Biochemist: The target is a Fic family protein from Parasutterella: MKKWCYEVNEKRNELLKSGDIYDKYLFTFESHLDLLTIHPWVDGNGRTSRLVMNQLQFELGLIPAKILKEDIAEYIDALIKAREGHDPSVFSSFMMALHIRNLQAEITEFKKSQEVSEDKTIFS

The starting nanobody, numbered sequentially along its chain, is: QVQLQESGGGLVQPGGSLRLSCAASGSVDSIKTIGWYRQPPGKQREWVATIYSSGIIVYADSVKGRFAISRDNAKNTVYLQMNDLKPEDTAVYYCNARSTSGESWGQGTQVTVSS

Structural biologist: Every structure and every verdict on binding here comes from computation rather than measurement.

Biochemist: What happens with Y52F, S53R and N96G in the binder?

Structural biologist: In CDR2, Y52 rests against the target's E74 and F94, and S53 hydrogen-bonds to E74. N96, in CDR3, grazes the target's K81. The variant brings a large predicted loss. F52 adds contact with target A78, but R53 keeps only the backbone bond, G96 has no steady partner, and binder R98 loses its salt bridge to target D77. No single swap can be blamed.

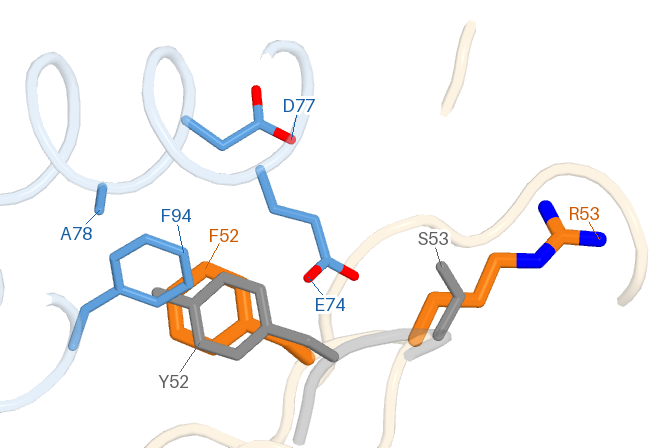
Y52F and S53R near target E74, D77, A78 and F94, with old side chains gray, new ones orange and target residues blue. Throughout, dashed lines are the polar contacts of just the one model drawn; only those that persist from model to model count as bonds in the text.

Biochemist: What about Y52T, I56E and R98D?

Structural biologist: Besides Y52, these replace CDR2's I56, which lies against target F94, L98 and R101, and CDR3's R98, paired with target D77. Predicted affinity falls sharply, and no reliable binding mode emerges. Losing a ring, putting charge on a greasy patch and facing D77 with another acid could each contribute.

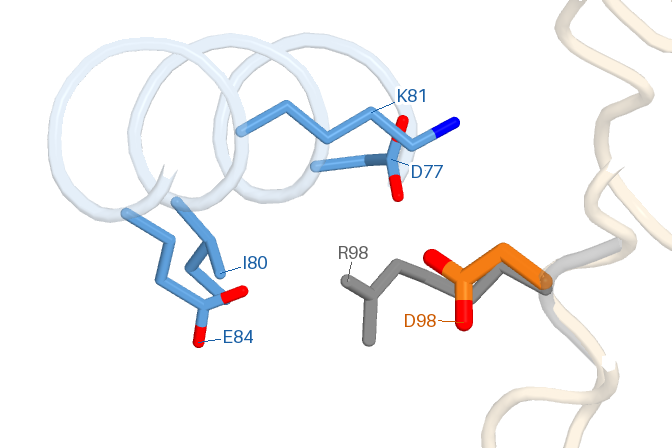
R98D, overlaid on the incumbent's pose, with target D77, I80, K81 and E84.

Biochemist: And S53A with I56V?

Structural biologist: S53 offers its hydroxyl to target E74, while I56 covers target F94 and L98. The pair is predicted to be strongly deleterious, with the nanobody's placement left uncertain. Valine may be too short for that patch, though the lost hydroxyl is a confounder.

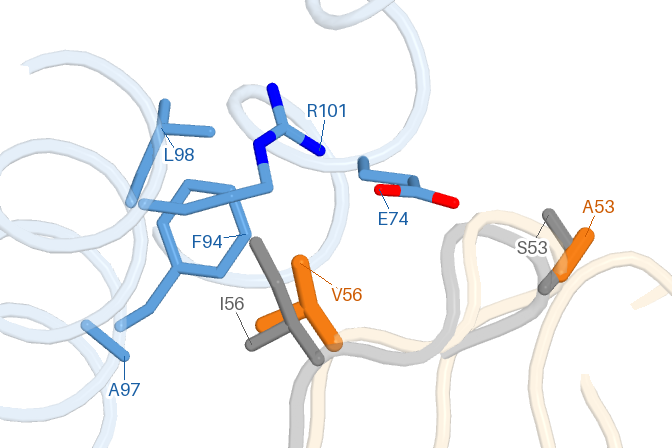
I56V and S53A with target E74, F94, A97, L98 and R101.

Biochemist: How do V58A and T100D fare?

Structural biologist: V58, in CDR2, touches the target's S93; T100, in CDR3, has no lasting contact. This is a predicted gain, and the variant becomes the incumbent. A58 still meets S93, which now also touches binder W47 and hydrogen-bonds to the backbone of binder Y59. A smaller side chain may let this face settle closer. D100 finds no steady partner, but its contribution cannot be excluded.

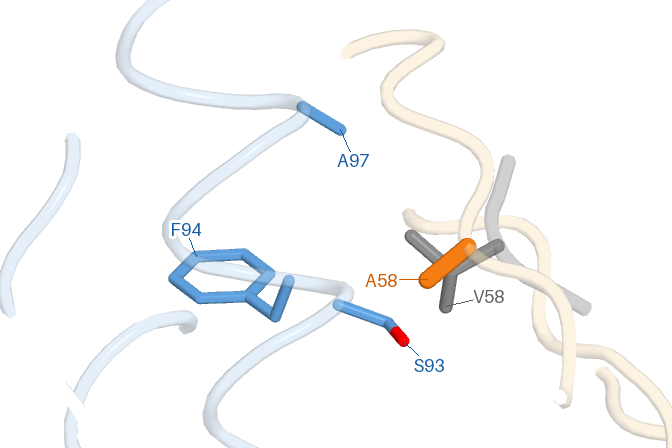
V58A with target S93, F94 and A97.

Biochemist: What does Y52W do on that background?

Structural biologist: The tyrosine sits against target E74 and F94. With tryptophan, predicted affinity rises, so the swap is carried forward. W52 keeps those neighbours, reaches target A78 and hydrogen-bonds to D77, while binder I56 picks up target A97. The indole probably suits a site offering both nonpolar surface and a carboxylate for its NH.

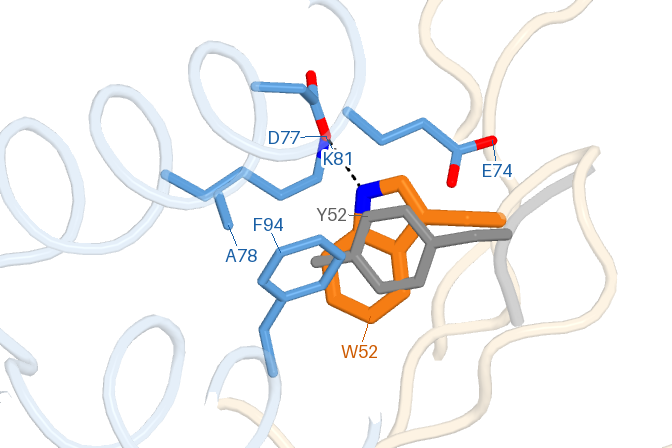
Y52W with target E74, D77, A78, K81 and F94.

Biochemist: Suppose CDR2 takes S54G, I56S and Y59H.

Structural biologist: S54 hydrogen-bonds to target E74, I56 covers the patch around target F94, and Y59's backbone bonds to target S93. By the model, this variant is far less likely to bind, and it has no dependable pose. Removing a hydroxyl and a hydrophobic side chain together may strip the loop of its grip.

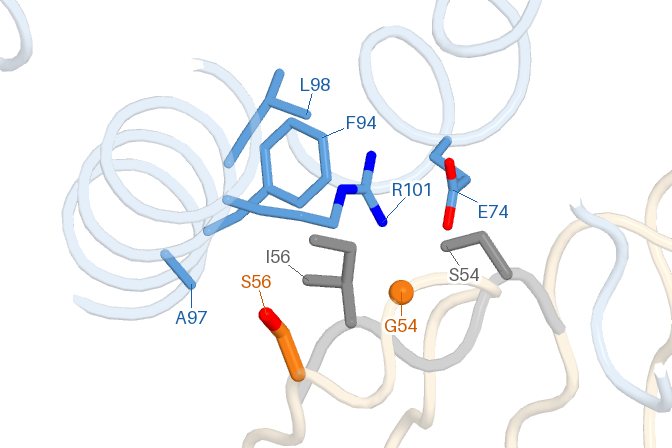
I56S and S54G with target E74, F94, A97, L98 and R101.

Biochemist: What about W52N with S54D?

Structural biologist: W52 spans target E74, D77, A78 and F94, and S54 bonds to E74. The predicted loss is large, with no convincing complex. Asparagine cannot cover what the indole does, and aspartate likely repels the target's nearby acids.

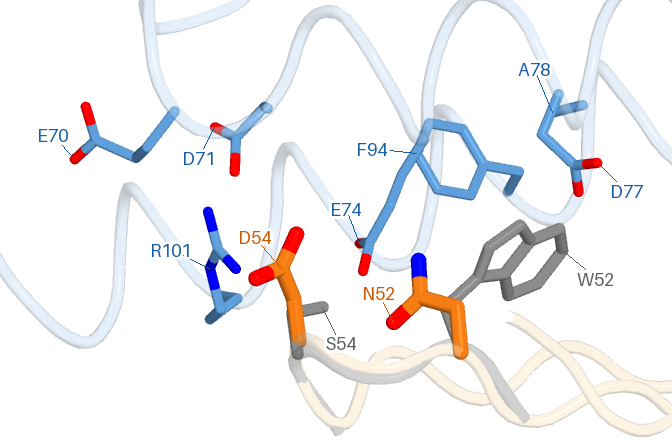
W52N and S54D, overlaid on the incumbent's pose, with target E70, D71, E74, D77, A78, F94 and R101.

Biochemist: And S53R by itself?

Structural biologist: The serine engages target E74 through backbone and side chain. The swap is predicted to be neutral, so the incumbent stands. R53 only brushes E74, while binder T33 gains packing against target K81. The serine's bonds seem dispensable here, which suggests that the earlier loss involving S53R depends on its companion swaps or its background.

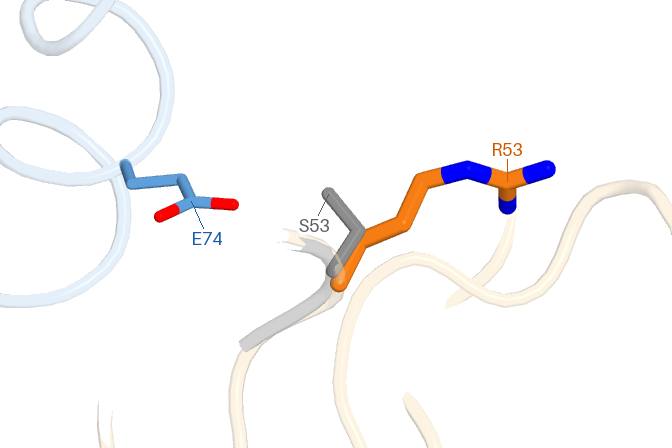
S53R beside target E74.

Biochemist: What does W52V do alone?

Structural biologist: It replaces the indole that lies on target A78 and F94 and bonds to D77. Predicted affinity drops steeply, and the model cannot place the nanobody with confidence. This isolates position 52: a small hydrophobic group is apparently not enough, probably because the site needs a broad ring.

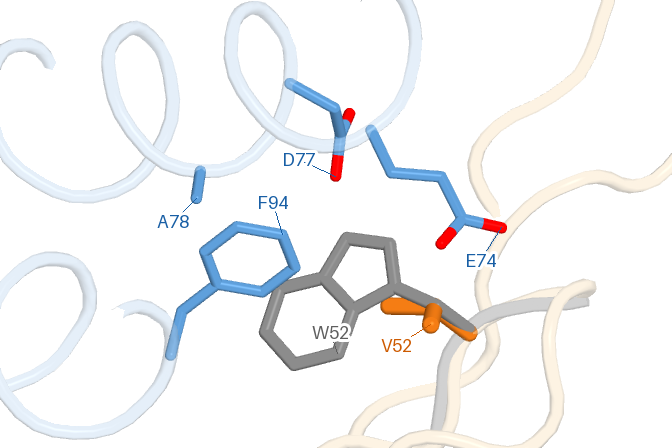
W52V, overlaid on the incumbent's pose, with target E74, D77, A78 and F94.

Biochemist: How about A58G?

Structural biologist: The alanine's methyl meets target S93. Predicted affinity is essentially unchanged, and A58 stays. Glycine hardly reaches S93, so that contact seems to be worth little in itself.

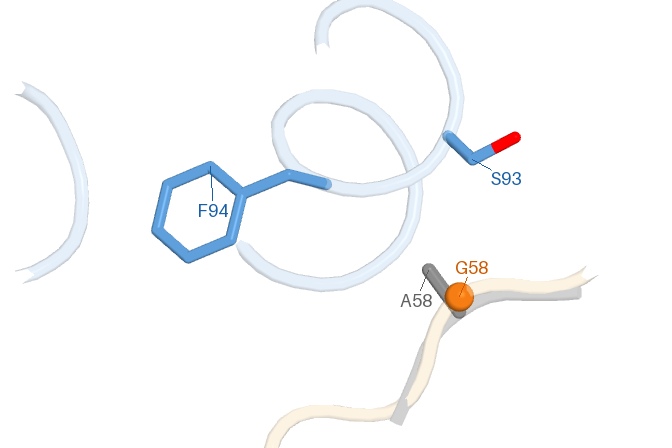
A58G with target S93 and F94.

Biochemist: And S54T?

Structural biologist: S54 holds target E74 through its backbone and hydroxyl. Threonine is predicted to be deleterious and is not kept. It preserves those bonds and even adds packing on E74, so the contacts don't explain the loss. The branched side chain might strain the loop.

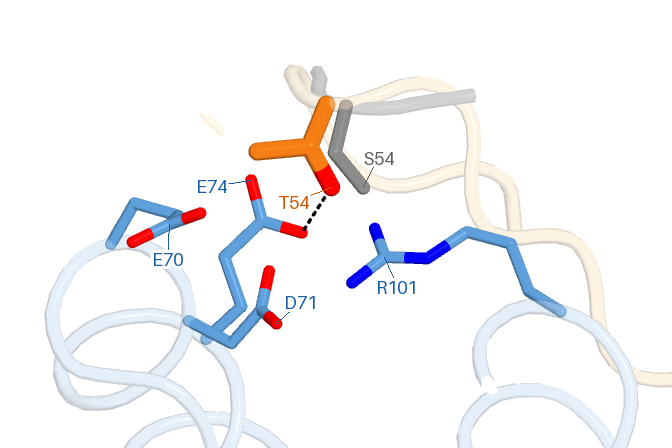
S54T with target E70, D71, E74 and R101.

Biochemist: What comes of T50D, S54R and I56S?

Structural biologist: In CDR2, T50 skims target K81, S54 bonds to target E74, and I56 covers target F94, A97, L98 and R101. The result is a large predicted loss. D50 forms a salt bridge with K81, and R54 with target D71, but R54 also approaches the like charge of R101. S56 bonds to R101 and touches F94, yet gives up A97 and L98. The new ion pairs may be poor compensation for lost hydrophobic packing.

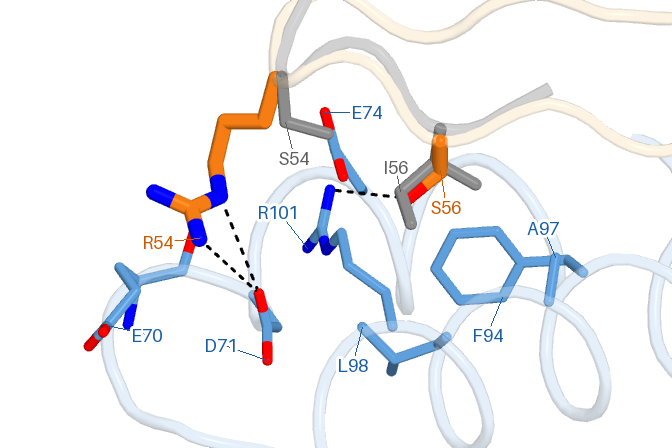
I56S and S54R with target E70, D71, E74, F94, A97, L98 and R101.

Biochemist: What about R98Y?

Structural biologist: In the incumbent, R98 forms salt bridges with target D77 and E84, close to the positive K81. The model finds the variant about as likely to bind, so arginine remains. Y98 leans on K81 instead. Perhaps that packing and the relief of repulsion offset the lost bridges.

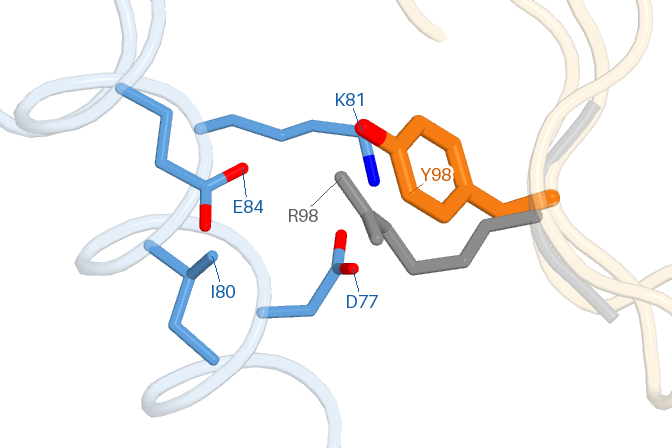
R98Y with target D77, I80, K81 and E84.

Biochemist: And S53G, A58Y and R98L together?

Structural biologist: S53 bonds to target E74, A58 abuts target S93, and R98 pairs with target D77 and E84. The combination is predicted to be severely deleterious, yielding no trustworthy pose. Since 53 and 98 each tolerate another residue, I suspect tyrosine crowds the helix at S93, though it isn't isolated.

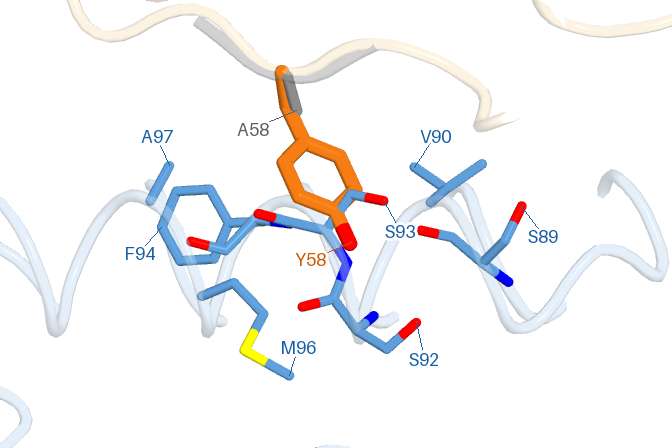
A58Y, overlaid on the incumbent's pose, with target S89, V90, S92, S93, F94, M96 and A97.

Biochemist: What does R98P do?

Structural biologist: It removes the arginine bridging target D77 and E84. There is no appreciable predicted change, and the incumbent holds. P98 makes no persistent contact, and binder T33 loses its bond to target K81. Those salt bridges therefore seem to add little net benefit.

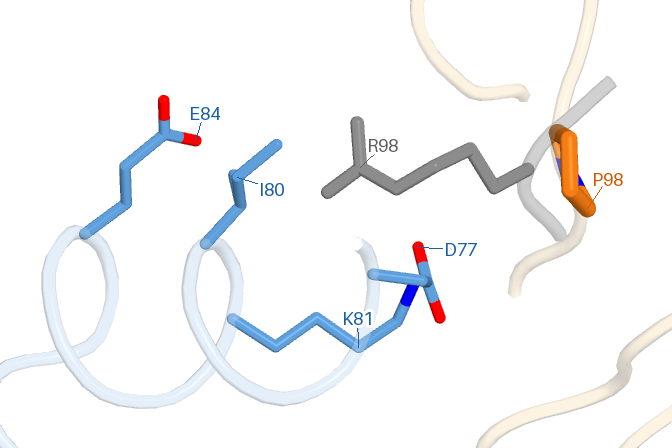
R98P with target D77, I80, K81 and E84.

Biochemist: How about A58V with R98W?

Structural biologist: A58 sits by target S93, and R98 by target D77, K81 and E84. The model makes binding much less likely. The nanobody shifts, W98 lies against D77, and although V58 still touches S93, binder Y59 loses its backbone bond there. That fits a preference for a small residue at 58, but the bulky tryptophan could also move the pose.

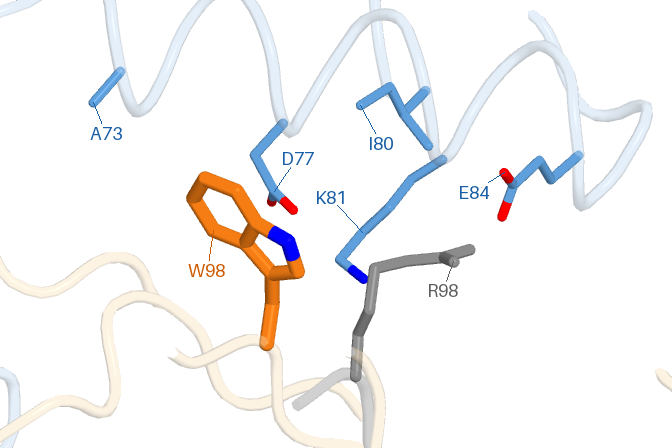
R98W with target A73, D77, I80, K81 and E84.

Biochemist: And K32I, T33S and I56L?

Structural biologist: In CDR1, K32 has no stable partner and T33 hydrogen-bonds to target K81; I56 covers target F94, A97, L98 and R101. Predicted affinity rises, making this the incumbent. I32 lies against target E74 and D77, S33 bonds to both D77 and K81, and L56 keeps the same patch. Binder S54 adds bonds to R101, although Y59's bond to target S93 disappears. Fuller engagement of CDR1 may explain the gain, but the swaps share the credit.

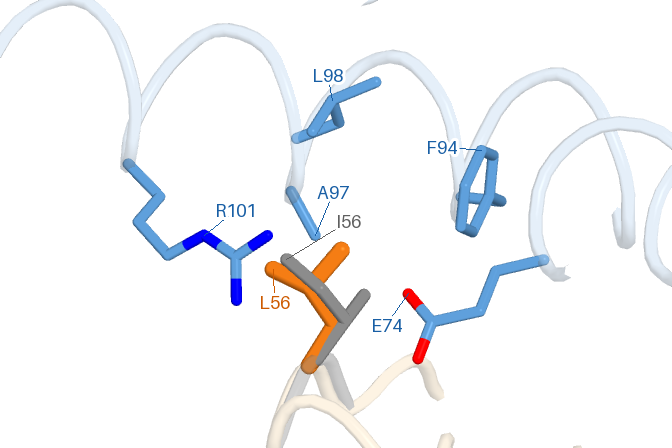
I56L with target E74, F94, A97, L98 and R101.

Biochemist: Which design comes out best overall?

Structural biologist: That one, carrying K32I, T33S, Y52W, I56L, V58A and T100D. It shows a large predicted gain over the start, with a confidently modelled interface: QVQLQESGGGLVQPGGSLRLSCAASGSVDSIISIGWYRQPPGKQREWVATIWSSGLIAYADSVKGRFAISRDNAKNTVYLQMNDLKPEDTAVYYCNARSDSGESWGQGTQVTVSS

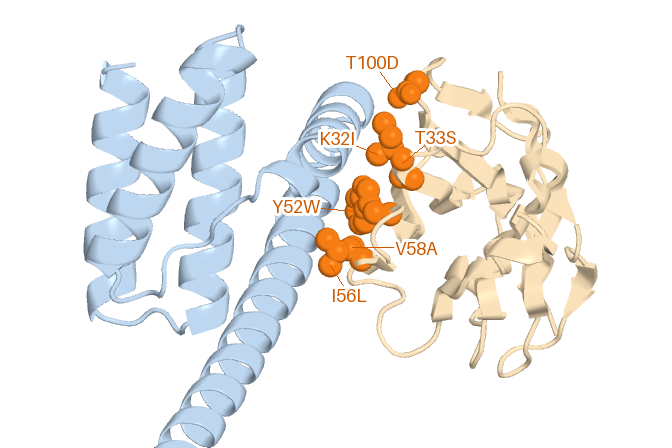
The whole final complex, with the target pale blue, the binder pale orange and side chains that differ from the start as orange spheres.

Biochemist: So what does this target want from a binder?

Structural biologist: The predictions favor a CDR2 that grips its helical face. The clearest preference is tryptophan at binder 52, covering target E74, A78 and F94 and bonding to D77. Serine suits 54, between target E74 and R101, where even threonine costs predicted affinity. Less certainly, because the swaps come in groups, 56 wants leucine or isoleucine for the patch at target F94, A97 and L98, and 58 wants something small beside target S93. In CDR1, isoleucine at 32 and serine at 33 fit the stretch from target E74 to K81, while framework W47 rests on target V90.

Binder positions 53 and 98 tolerate some very different side chains. The predictions argue against small residues at 52, short or polar ones at 56, bulk at 54 or 58, and trading hydrophobic packing for extra salt bridges.